# Mutating a helical minibinder against a Campylobacter thioesterase

The starting design is a 78-residue minibinder that rests three helices against a thioesterase family protein from *Campylobacter sputorum*.

Target sequence: MSSDIENLENDDQTSELMEKWEVIRGDLKFECIIKSSLCGYIVEIDKNSAKSILNTNMDMKIDNENLIDVSFLFMAANYCAYAAINEKYLVTIGVKISFLAHPKLGDVIDFVATSNFEESKKREVRVVGTIKDIKIFDAVYQILILEDHVLRIKEKLTKKATKNNDKED

Starting binder: ETLVQRAKRAAEEGEAVVAAAGENSGSPRIKRIKSLIRSVVATLFQAKDLKNEPEEVQAVVVNQLREKTEELEEAIAQ

Here is the predicted structure of the unmutated complex.
Amino acid sequence: MSSDIENLENDDQTSELMEKWEVIRGDLKFECIIKSSLCGYIVEIDKNSAKSILNTNMDMKIDNENLIDVSFLFMAANYCAYAAINEKYLVTIGVKISFLAHPKLGDVIDFVATSNFEESKKREVRVVGTIKDIKIFDAVYQILILEDHVLRIKEKLTKKATKNNDKED
Amino acid sequence: ETLVQRAKRAAEEGEAVVAAAGENSGSPRIKRIKSLIRSVVATLFQAKDLKNEPEEVQAVVVNQLREKTEELEEAIAQ
């Protein structure tokens, strides 16, 4: 146990494969500071599609039976959906999810996201999650492409509403 | 050879097998090797992210890495 942990801490060599995944992360236009261990790793990105992988870990388990909380599936699939759009300012406004099976600690989930081709700023992205090619997650995310960060837009609308109320009063 | 070095070597060997597959790239064996490579690489990233975590958490990652690496090595050897 201790020698295996020491080996983990003392090895800082990066493989060519890990470098490829870091390049993909650098190509993402939107910001995400959530650890990749929690939201997964984007392994492929194309026009209107993306693939990711989520390793389940101890931070995701609900109980001593090692059941994984489905909120981590939602979060990882949402991240993959954002990568499939790959625009700077995105916000999820709705989702329809089927949790077809529940993962346990140690399971690895592959996500595939496919965005529609509409020219609308509202996109529908289907995300399918599998464990060893068995579908366990199927969702459609509704995502808006915004001109600015959602919180800056909210501040602008709040200030406009305040001005209008003052003038009317 | 450390577990991390073994895992990196297995992932590189797996990629070589996939690259050499050519017309067989869609076979069940090659698809399984591709999936196992991704799993090993993701676990290597988790190991980097968890270096300062409690020993219990690190042990889970170590066990995952060992199991996935062995599974990949087995698939390569088929």

The binder's second helix lies across the target's Met18, Trp21, Tyr41 and Asn55, while the first and third meet the target's N-terminal stretch. All structures and effects on binding here are computed, not measured.

## Glutamate 55 to phenylalanine, glutamate 56 to leucine

Do these mutations do anything to predicted binding? Yes, they weaken it greatly. Both glutamates sit in the binder's third helix without steady target contacts, and the variant has no reliable pose. Replacing two charges with greasy side chains may unsettle that region, but the contacts offer no explanation.

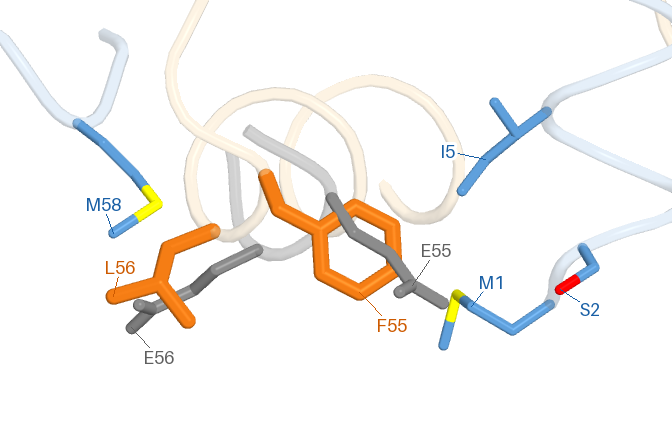
Glutamate 55 to phenylalanine and glutamate 56 to leucine, overlaid on the earlier pose near target Ile5 and Met58, with old side chains gray, new ones orange and target residues blue. The close-ups each come from a single predicted structure, whose polar contacts are dashed; the text follows the consensus of the predictions, so the two can differ.

## Valine 4 to asparagine, lysine 68 to leucine

If the best design so far acquires these mutations, which way is binding expected to move? Sharply downward. Val4, in the first helix, packs against the target's Leu8 and Asp11, while Lys68, in the third, only grazes the target. The variant cannot be placed confidently. Polar asparagine may be a poor neighbor for Leu8, though either mutation could be responsible.

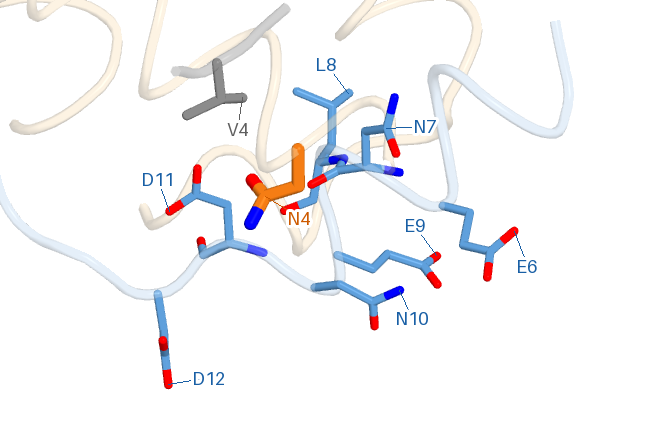
Valine 4 to asparagine, overlaid on the earlier pose near target Leu8 and Asp11.

## Lysine 8 to asparagine

Is there any predicted binding penalty from this mutation? None, and no bonus either. Lys8, in the first helix, forms a salt bridge with the target's Asp11, hydrogen-bonds to the Gln13 backbone and touches Ser15. Asparagine keeps only the Ser15 contact. The lost bonds apparently add little, perhaps because water competes for them. Lysine stays.

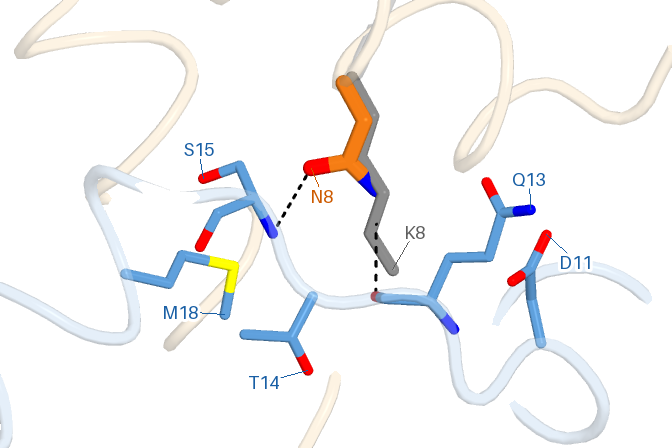
Lysine 8 to asparagine, beside target Asp11, Gln13 and Ser15.

## Arginine 38 to tyrosine

Up, down or flat: how does this variant affect modelled binding? Far down. Arg38, in the second helix, packs on the target's Trp21 and lies near its like-charged Lys51. Tyrosine removes that possible repulsion, yet leaves no dependable pose. The target's acidic Glu44 and Asp110 are also nearby, so the positive charge may be useful.

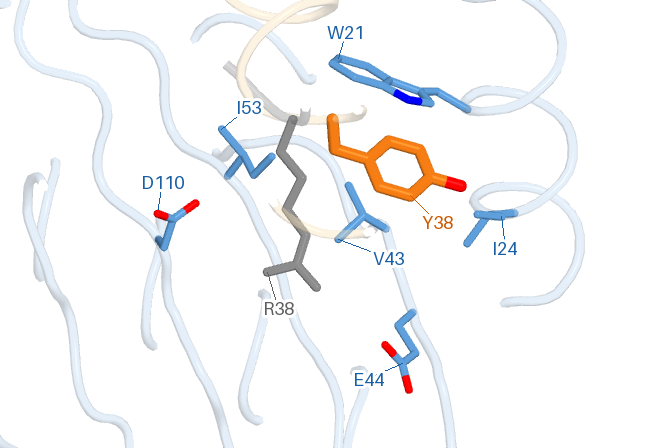
Arginine 38 to tyrosine, among target Trp21, Glu44 and Asp110.

## Lysine 8 to arginine, glutamine 46 to proline

Is this pair a predicted upgrade over the best design so far? No, it is a severe downgrade. Arginine preserves the charge facing the target's Asp11, but proline cannot make Gln46's hydrogen bond to target Asn55 and tends to break helices. No convincing pose emerges. Proline in the second helix is the likelier cause, although it is not tested alone.

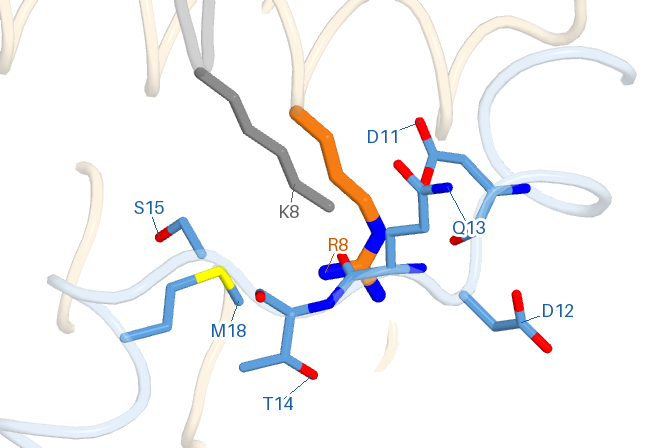
Lysine 8 to arginine, overlaid on the earlier pose near target Asp11 and Gln13.

## Arginine 38 to phenylalanine

Does this mutation change computed binding at all? Yes, it weakens it. Phenylalanine might in principle replace arginine's packing on the target's Trp21, but the pose again becomes uncertain. Both aromatic rings fare poorly here, suggesting that the site prefers a flexible, positive side chain.

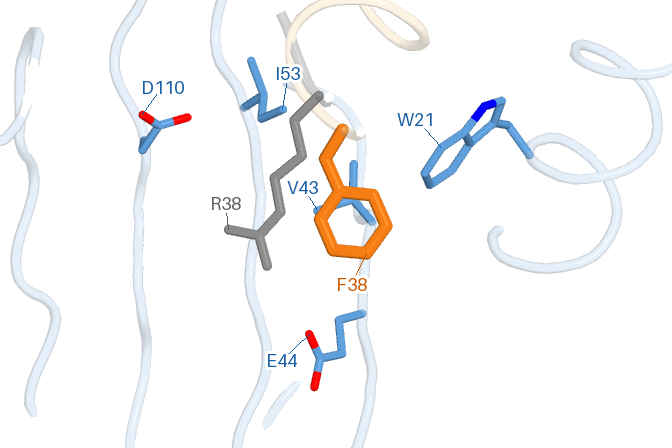
Arginine 38 to phenylalanine, near target Trp21, Glu44 and Asp110.

## Lysine 51 to arginine

Suppose the best design so far takes this mutation: where does predicted binding go? Strongly upward. The binder's Lys51, in the loop after the second helix, touches the target's Glu9, whereas arginine has no steady partner. Elsewhere, binder Gln46 gains packing on target Ser37 and Tyr41 and a hydrogen bond to the Asn55 backbone, while binder Lys8, Ser39 and Val41 each lose a contact. The benefit may come from a reseated second helix, since arginine's own contacts do not explain it. Arg51 is carried forward.

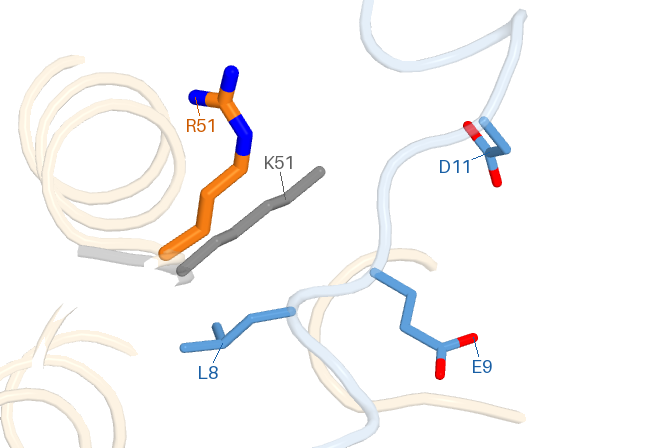
Lysine 51 to arginine, near target Leu8, Glu9 and Asp11.

## Serine 39 to glutamine, phenylalanine 45 to tryptophan

Do these second-helix mutations carry a predicted binding penalty? No, they bring a bonus. Ser39 scarcely reaches the target, while the longer glutamine packs on its Ile53 and Val108. Tryptophan meets the same target residues as phenylalanine: Met18, Trp21, Glu22 and Tyr41. Binder Ser35 also gains a hydrogen bond to target Asp110. Fuller surface coverage may explain the gain, but the two effects cannot be separated. Both mutations are kept.

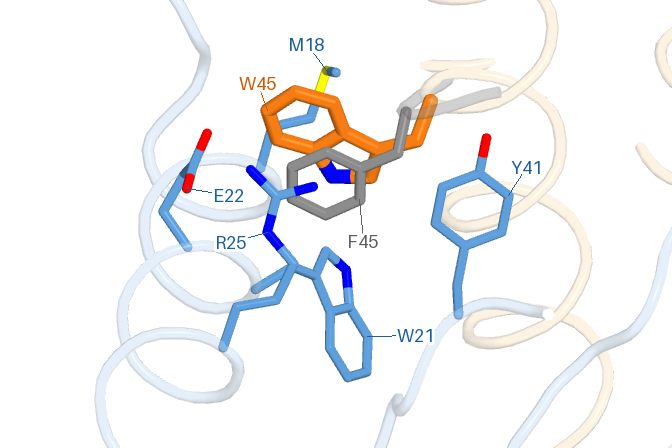
Phenylalanine 45 to tryptophan, against target Met18, Trp21, Glu22 and Tyr41.

## Asparagine 52 to threonine

Is expected binding up, down or flat with this mutation? Flat. Asn52, in the binder's loop, only brushes the target's Glu9, and threonine makes no lasting contact. Exchanging small polar residues at the fringe seems to matter little, and asparagine remains.

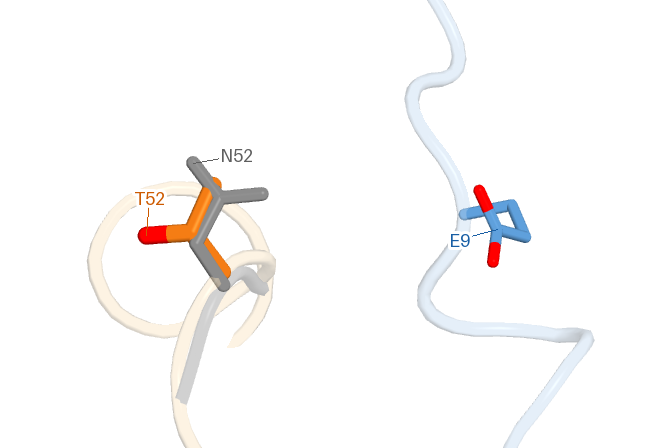
Asparagine 52 to threonine, near target Glu9.

## Tryptophan 45 to leucine, glutamine 46 to asparagine

Do these mutations upgrade the best design so far in modelled binding? Yes, they do. Leucine keeps tryptophan's packing on the target's Met18, Trp21 and Tyr41, dropping Glu22. Asparagine still packs on Tyr41 and Asn55; it gives up glutamine's bond to the Asn55 backbone and hydrogen-bonds to Tyr41 through its side chain.

The binder's Arg38 now forms a salt bridge with target Asp110, and its Val57 and Val60 reach target Asn57, while some packing on Trp21 and Met18 disappears. The two smaller side chains may let the helix settle toward the target's strands. Both are carried forward.

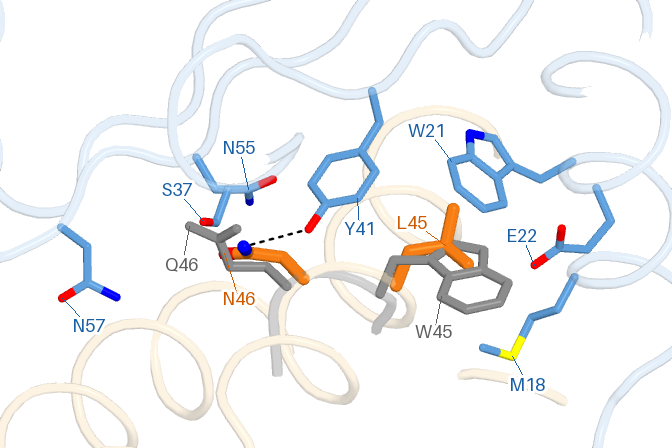
Tryptophan 45 to leucine and glutamine 46 to asparagine, facing target Met18, Trp21, Tyr41 and Asn55.

## Glutamate 56 to leucine

Does this mutation on its own affect predicted binding? Yes, it weakens it drastically. Glu56 only skims the target's Met58, and with leucine the pose is unreliable. This mutation may therefore account for the first trial's loss too, although the background differs. Attraction to the target's nearby Lys61 could matter, but the contacts do not establish it.

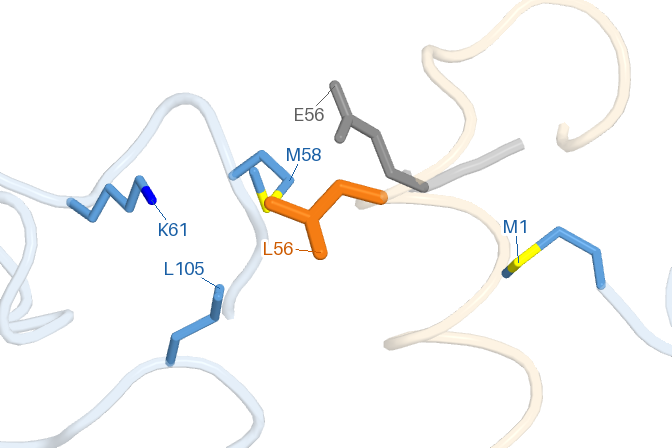
Glutamate 56 to leucine, overlaid on the earlier pose near target Met58 and Lys61.

## Valine 41 to isoleucine

If the best design so far gains this mutation, where is binding expected to head? Probably nowhere. Val41, in the second helix, now barely reaches the target's Leu17. The longer isoleucine packs on Trp21, but binder Val60 loses target Leu105, so the changes may cancel. Valine stays.

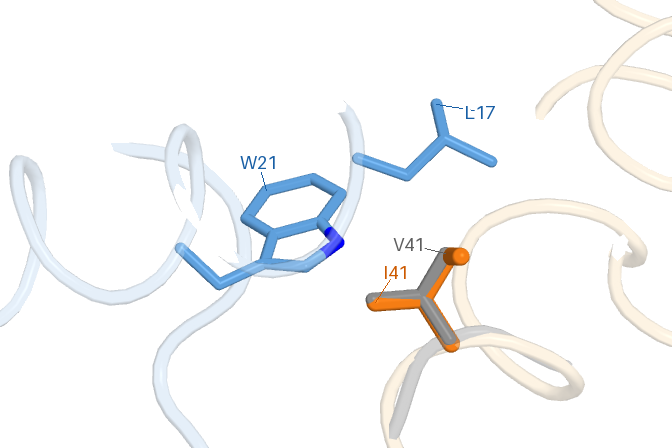
Valine 41 to isoleucine, beside target Leu17 and Trp21.

## Leucine 45 to phenylalanine

Does this mutation cost anything in computed binding? Yes, the penalty is large. Phenylalanine retains leucine's partners and adds the target's Glu22, while binder Arg38 and Val41 return to Trp21. However, two salt bridges vanish: binder Arg38 to target Asp110, and binder Glu15 to target Lys20. Aromatic rings are accommodated here in earlier designs, so the bulk probably conflicts with the seating that accompanies Asn46. Leucine is retained.

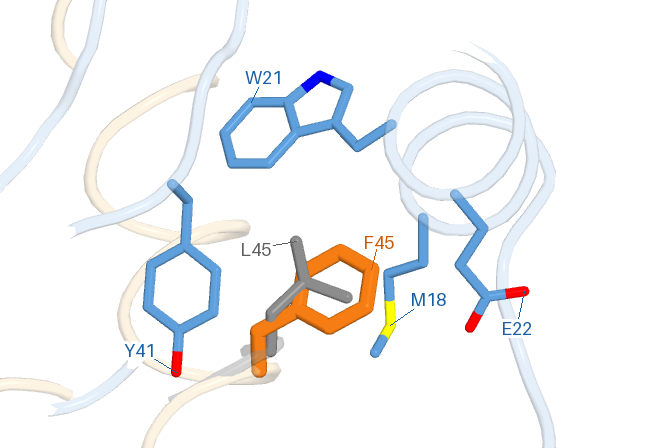
Leucine 45 to phenylalanine, against target Met18, Trp21, Glu22 and Tyr41.

## Leucine 50 to valine, alanine 59 to serine

Up, down or flat: what is the prediction for binding with this pair? Flat. Leu50, in the second helix, grazes the target's Ser37 and Asn57, and valine has no steady contact. At position 59, in the third helix, a faint touch on target Met1 shifts to Ile5. Both positions appear peripheral, and neither mutation is kept.

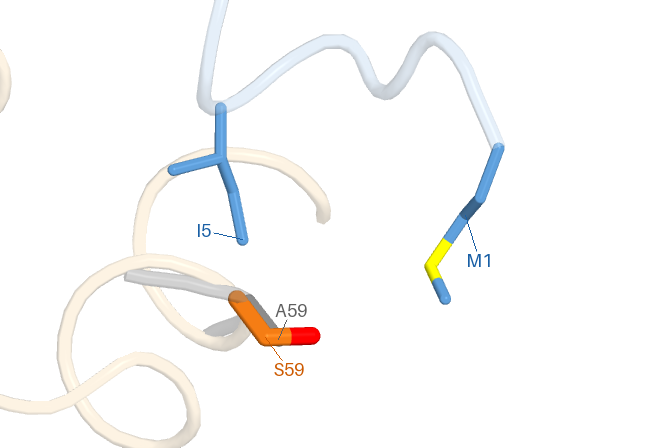
Alanine 59 to serine, near target Met1 and Ile5.

## Glutamate 71 to leucine

Is this mutation a predicted binding upgrade? No, it is a sideways move. Glu71, in the third helix, hardly meets the target's Lys132, and leucine finds no stable partner. Binder Leu44 gains target Met18, while binder Val60 loses Met58 and Leu105. This charge seems dispensable, but replacing it brings no benefit, so glutamate stays.

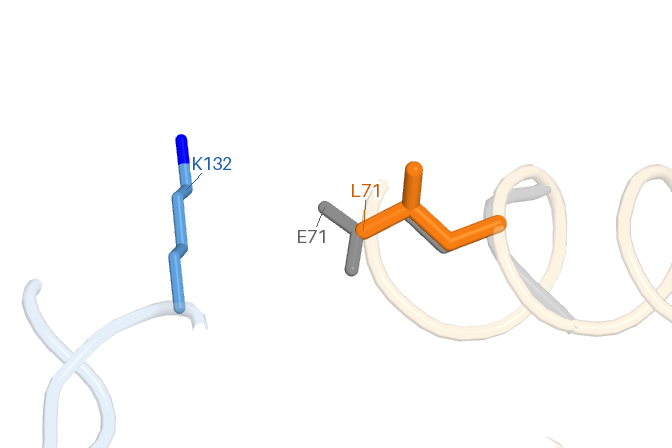
Glutamate 71 to leucine, near target Lys132.

## The resulting design

The best design overall comes from the tenth trial and differs from the start at Gln39, Leu45, Asn46 and Arg51. Its modelled interface is confident, and its predicted binding is far better than the starting design's.

Final binder: ETLVQRAKRAAEEGEAVVAAAGENSGSPRIKRIKSLIRQVVATLLNAKDLRNEPEEVQAVVVNQLREKTEELEEAIAQ

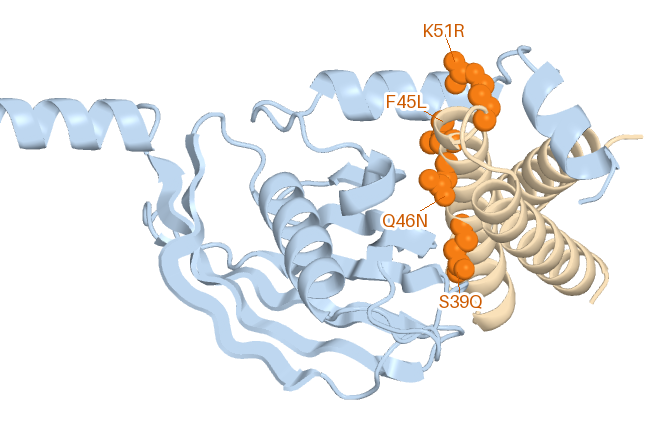
The final complex, with the target pale blue, the binder pale orange and side chains that differ from the start as orange spheres.

## What this target wants

The predictions favor an interface centered on the binder's second helix. They support leucine at 45 against the target's Met18, Trp21 and Tyr41, paired with a short amide at 46 that hydrogen-bonds to Tyr41. Position 38 suits arginine, which reaches target Glu44 and Asp110, and position 39 accommodates glutamine against Ile53. Arginine is favored at 51, apparently indirectly.

Around this center, the binder's Val4 and Val62 cover target Leu8, its Val60 meets Met58 and Leu105, and its Thr43 and Gln64 hydrogen-bond to Asn55. Of these, only Val4 is mutated, and never alone.

The predictions argue against aromatic rings at 38, phenylalanine at 45 beside Asn46, leucine at 56 and probably proline at 46. Binder positions 8, 41, 50, 52, 59 and 71 tolerate some substitution without a predicted gain.